# Side-chain changes in a minibinder and their predicted effects

The target was the bacterial anaerobic ribonucleoside-triphosphate reductase activating protein.

Target sequence: MYYHSLQIVLQEVPGEVSICFSISGCKIRCQGCHSPFLWKEKSGTALTPSLYNDVLNKYKGFATCVLFMGGEWHKNSLINYLELAQKKGYKTCLYTGEDRIDNKILKSLDWVKTGKWIAHLGGLESKTTNQKFIEVKSNKILNHLFLKPIES

Starting binder sequence: NYKSQFRFALRLLDKIRRFLDERYKRAKANPENKENRQILIDVLRQYIKILKERLKEVGKLSKSSEEFKEKRKRYLKDLEELEKIVDELEGQ

Computed backbone of the complex, before any changes:
């Protein structure tokens, strides 16, 4: 598993201070993504268990959530990393382009964003979006947390 | 309904605000850690951007709601204080 971006983000998981790993090798994500999907670096860095543990320790008490953008195609590694984050007291979230994900992954998530990027439907802030931000425990769609009240 | 959902979004923002206050206290206690200071600056700027966006809607609701008039007053004060904190941290 490799990542091309590691950032602290506030908007992607409402109410959380998230360590965001953008995982390399997404096959589904389309051009025109508004996230840093265009990749700041030419090559990814290996996300080893040792490096991952060091990052979690470094941000302990500062960050409250671990967010993976992609990585569900590395199912077993992703589950191990999500479980380690939970053991260290972090909330967990996955952003995926899939409409459905494996239940074993879902068991390790507090939230999941599903749905590929489709430009004319917009993102989570759009009323026409195909994307869903879901609280896994309750199965509630929480897209309203991203909507902006834009009226002319 | 929309007001209820928006109040919930504001509570999540307030949760982050309290967390950032604690981190600011730690940054003041350990000014030698330049990396942690820069991370805090970047996160505070993200928070300020979000707060400005939420203030637009709070402002609209404040025209017909005493609750949102009080929230607007508090958030404007918060914004001023946070911008001063960022300036202070950058001056170190």

All structures and binding effects described here were predicted by computation, and none was measured in a laboratory.

## Around the target's I8, L10 and F62

In the first trial, R23K, in the binder's first helix, was predicted to leave binding essentially unchanged. Lysine kept arginine's hydrogen bond to the backbone of target G61 and still rested against target F62, though it no longer packed against G61. Both side chains are long, positive hydrogen-bond donors, which probably made them interchangeable here. The parent sequence, meaning the best design so far and the basis of the next trial, kept R23.

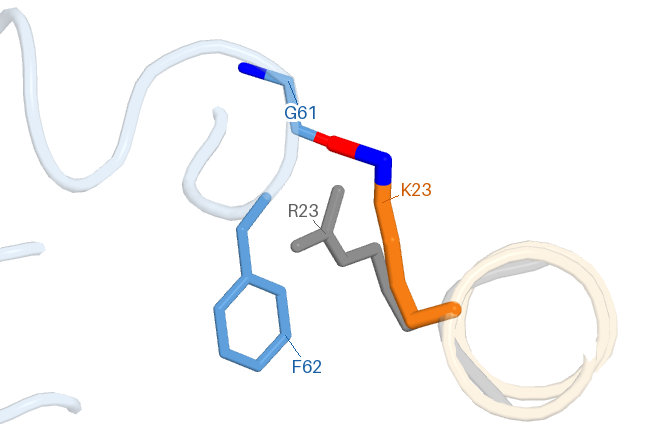
R23K beside target G61 and F62, with the old side chain in gray, the new one in orange and target residues in blue. Throughout, dashed lines are the polar contacts of just the one model drawn; some don't hold up in repeat predictions, and the text doesn't count them.

V43I, in the second helix, was expected to enhance affinity greatly. Valine had touched target I8, L10 and F62, whereas isoleucine kept I8 and F62 and met V17 in place of L10. Its extra carbon probably filled this hydrophobic patch more completely. Nearby, binder N36 gained contact with target F62 and binder I39 with target K58, although binder Q46 lost a hydrogen bond to the backbone of target L10. V43I entered the parent sequence.

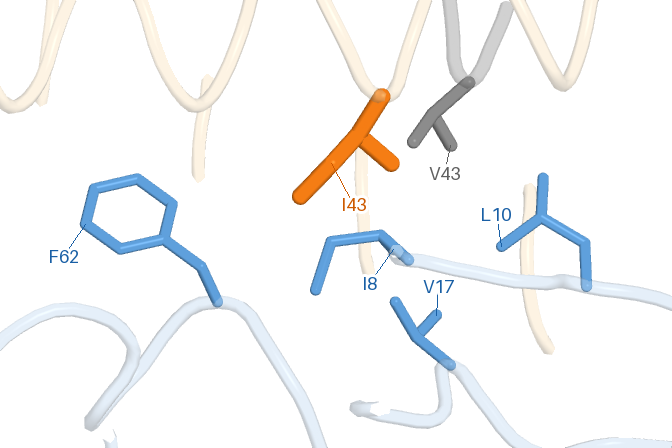
V43I among target I8, L10, V17 and F62.

Q46W, a turn farther along that helix, was predicted to diminish binding sharply. Glutamine had hydrogen-bonded to the backbone of target I8 and leaned on target L10. Tryptophan retained only the L10 contact, so either the missing bond or the bulk of its rigid ring could have been responsible. The change was dropped.

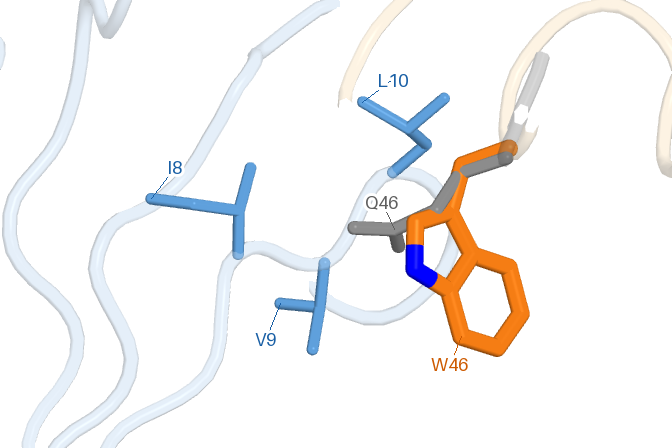
Q46W next to target I8, V9 and L10.

Q46M, at the same position, was predicted to be harmless. Methionine also gave up the hydrogen bond, but it lay against both I8 and L10 of the target. The bond therefore seemed replaceable by packing, and tryptophan's problem was more likely its size and shape. With nothing gained, the parent sequence kept Q46.

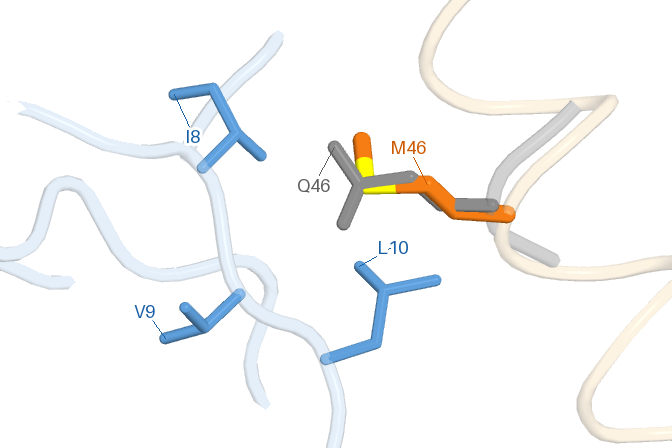
Q46M next to target I8, V9 and L10.

## Charged contacts and the periphery

The paired change K15R/R23E, in the first helix, was expected to reduce affinity severely. Binder K15 had formed a salt bridge with target E16, but arginine only grazed target G15 and T64. Glutamate at position 23, which cannot donate a hydrogen bond as arginine does, lost the link to the target's G61 backbone and hardly reached F62. The binder also shifted on the target, and its Q5, F8 and L12 parted from target H144, L145 and P14, respectively. Neither change was tried alone, so the blame could not be divided, and both were discarded.

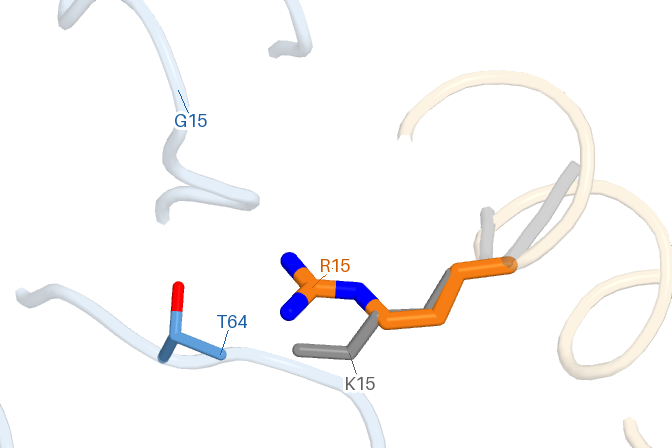
K15R near target G15 and T64, with the old binder superimposed on the new pose.

K60R, in the second helix, was expected neither to help nor to hurt. Lysine had only brushed target E151, and arginine found no lasting partner, so there was apparently little at stake in exchanging these positive residues. K60 stayed.

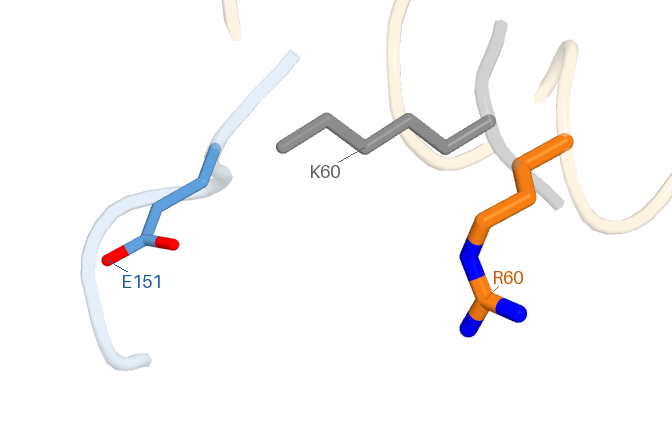
K60R with target E151.

For A29K, in the first helix, the prediction was no real change in binding. Neither alanine nor lysine engaged the target consistently, which probably explained why the added length and charge did not matter. The change was not adopted.

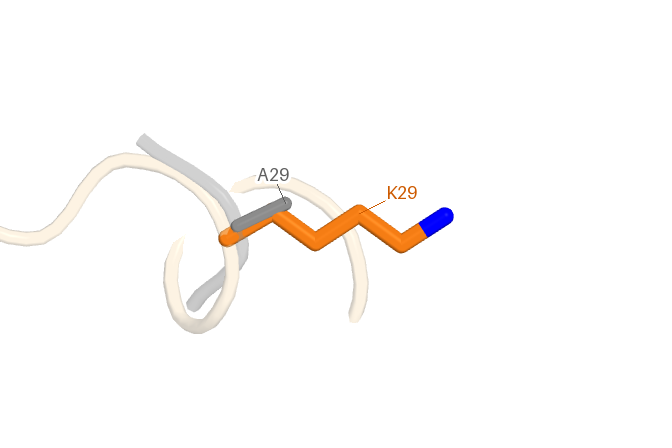
A29K, with no target residue near enough to draw.

## Binder position 43 and outlying side chains

I43M was predicted to be very harmful. Methionine still reached target V17 and F62 but lost isoleucine's contact with target I8. Since valine had reached I8 but missed V17, the patch seemed to favor a side chain shaped to touch both at once. Hydrophobic character alone was apparently not enough, and I43 was retained.

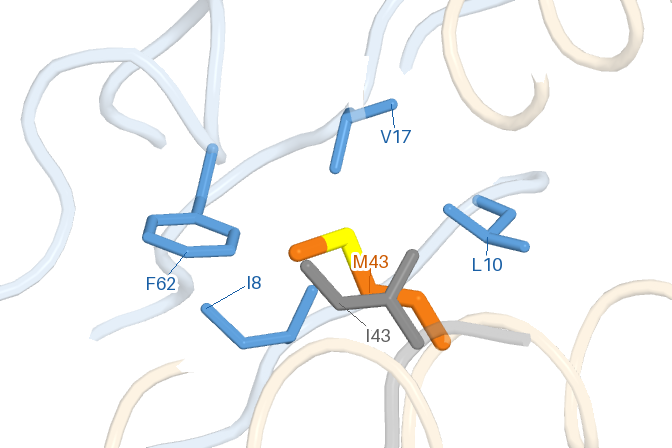
I43M among target I8, L10, V17 and F62.

The charge reversal E35K, in the second helix, was expected to leave affinity about where it was. Glutamate had lain against target K58, while lysine made no stable contact. E35 and K58 had formed a salt bridge in the starting design, but exposed ion pairs often contribute little because water competes for both charges, and that may have applied here. The parent sequence kept E35.

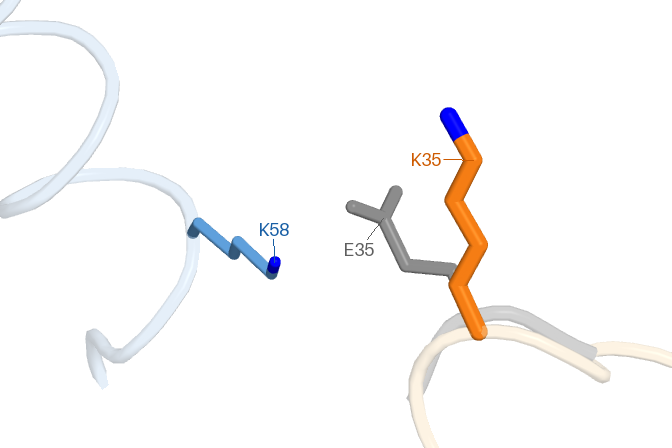
E35K with target K58.

Another reversal, E22R in the first helix, was predicted to be neutral. Neither side chain held on to the target, so the charge at this position appeared unimportant. It was not carried forward.

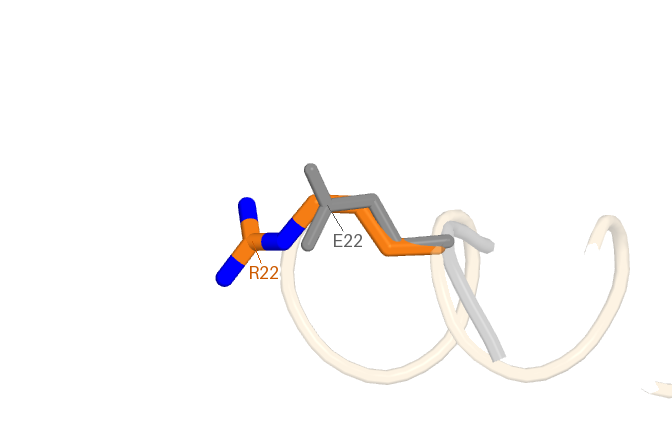
E22R, with no target residue within drawing range.

F6L/I43V, with a change in each of the first two helices, was expected to hurt badly. Binder F6 had rested on target P149, and leucine lost that contact. Valine at position 43 again touched target L10 instead of V17. Elsewhere, binder L12 separated from target L145, and binder R23 from target G61. The earlier V43I trial suggested that undoing it accounted for much of the loss, but the effect of F6L alone remained unknown. Neither change was kept.

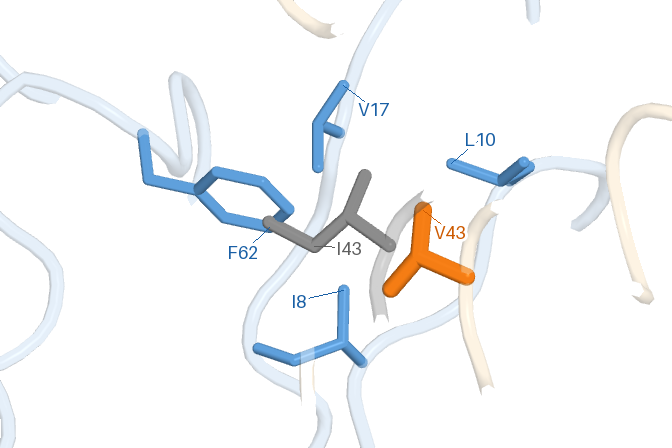
I43V among target I8, L10, V17 and F62.

K3R, near the binder's amino terminus, was predicted to be harmless but no help. The positive charge was preserved, and neither residue made a persistent contact with the target. The parent sequence stayed as it was.

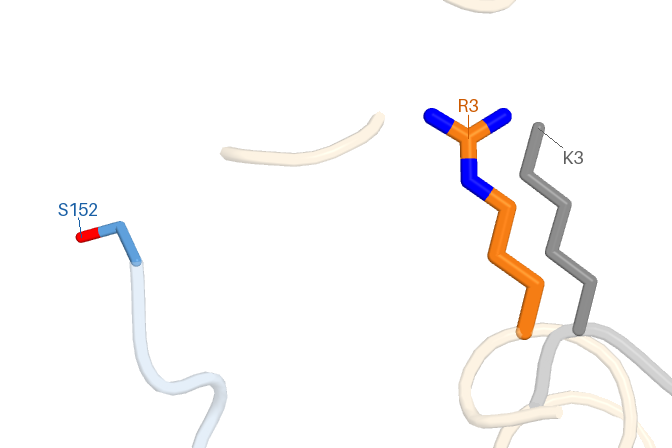
K3R with target S152.

## Along the binder's first helix

Together, A9V/L12S were predicted to boost binding. Alanine at position 9 had scarcely reached target L145, and the larger valine settled against it. At position 12, leucine had covered target P14, G15 and L145, while the small, polar serine touched only P14. New contacts also joined binder Q5, F8 and K15 to target L147, H144 and G15, respectively. Adding bulk on one helical turn and removing it from the next may have seated the helix better, though neither change could be credited separately. Both joined the parent sequence.

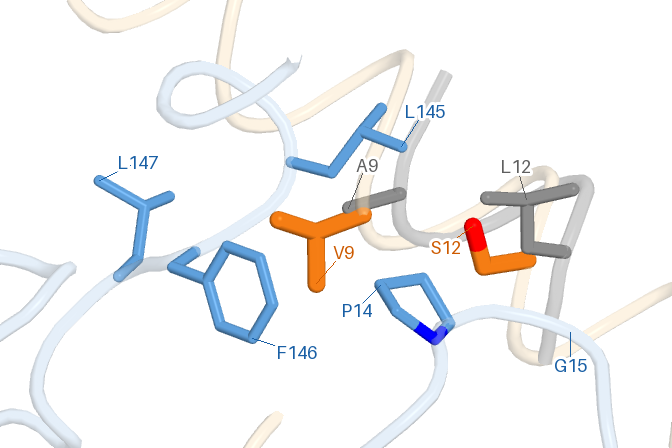
A9V/L12S facing target P14, G15, L145, F146 and L147.

F8L was expected to have little effect on affinity. Phenylalanine had contacted target H144 and L145, and leucine held on to L145 alone. A smaller hydrophobic side chain thus seemed sufficient, but it offered no advantage, and F8 remained.

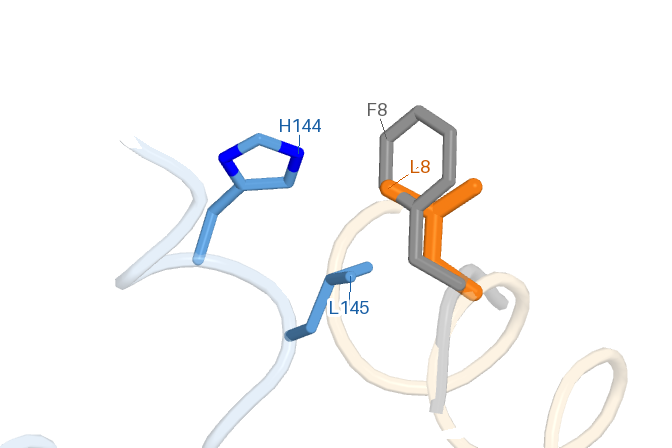
F8L beside target H144 and L145.

R23T was predicted to be helpful. Arginine had lain against target G61 and hydrogen-bonded to its backbone, whereas the shorter threonine sat against target F62. Binder R26, a turn away, took over both the bond and the packing at G61, and binder F19 gained contact with target A63. Shortening residue 23 probably made room for its neighbor, while the long lysine tried earlier had simply kept the bond itself. R23T was carried forward.

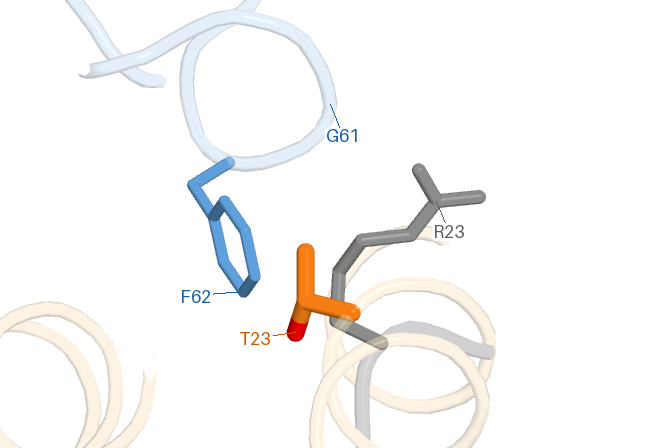
R23T beside target G61 and F62.

## The interface as a whole

The best design overall carried A9V/L12S/R23T/V43I and was predicted to bind far better than the starting design, with a confidently modelled interface.

Final binder sequence: NYKSQFRFVLRSLDKIRRFLDETYKRAKANPENKENRQILIDILRQYIKILKERLKEVGKLSKSSEEFKEKRKRYLKDLEELEKIVDELEGQ

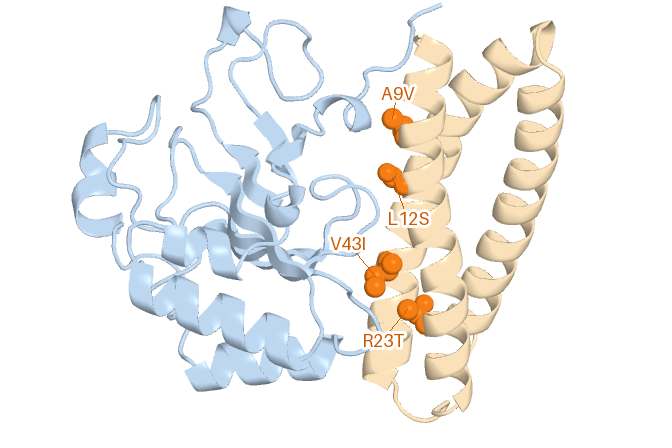
The final complex, with the target in pale blue, the binder in pale orange and the side chains that differ from the start as orange spheres.

The predictions favored a binder that covered the target's hydrophobic I8, L10, V17 and F62 with closely fitting side chains. The clearest preference was for isoleucine at binder position 43, spanning target I8, V17 and F62. Binder I16, F19, I39, Y47 and I50 also lined this surface, although no trial varied them. At position 46, a flexible glutamine or methionine suited target I8 and L10.

Along the first helix, the predictions favored valine at position 9 paired with serine at 12, which in the final model lay against target L147 and P14, respectively. Position 8 accepted phenylalanine or leucine against target L145. Threonine was preferred at 23, with binder R26 bonding to the backbone of target G61, and binder K15 kept its salt bridge to target E16.

The predictions argued against valine or methionine at position 43, tryptophan at 46, and the combination K15R/R23E. The charged replacements tried at binder positions 3, 22, 29, 35 and 60 were tolerated but offered no expected gain in affinity.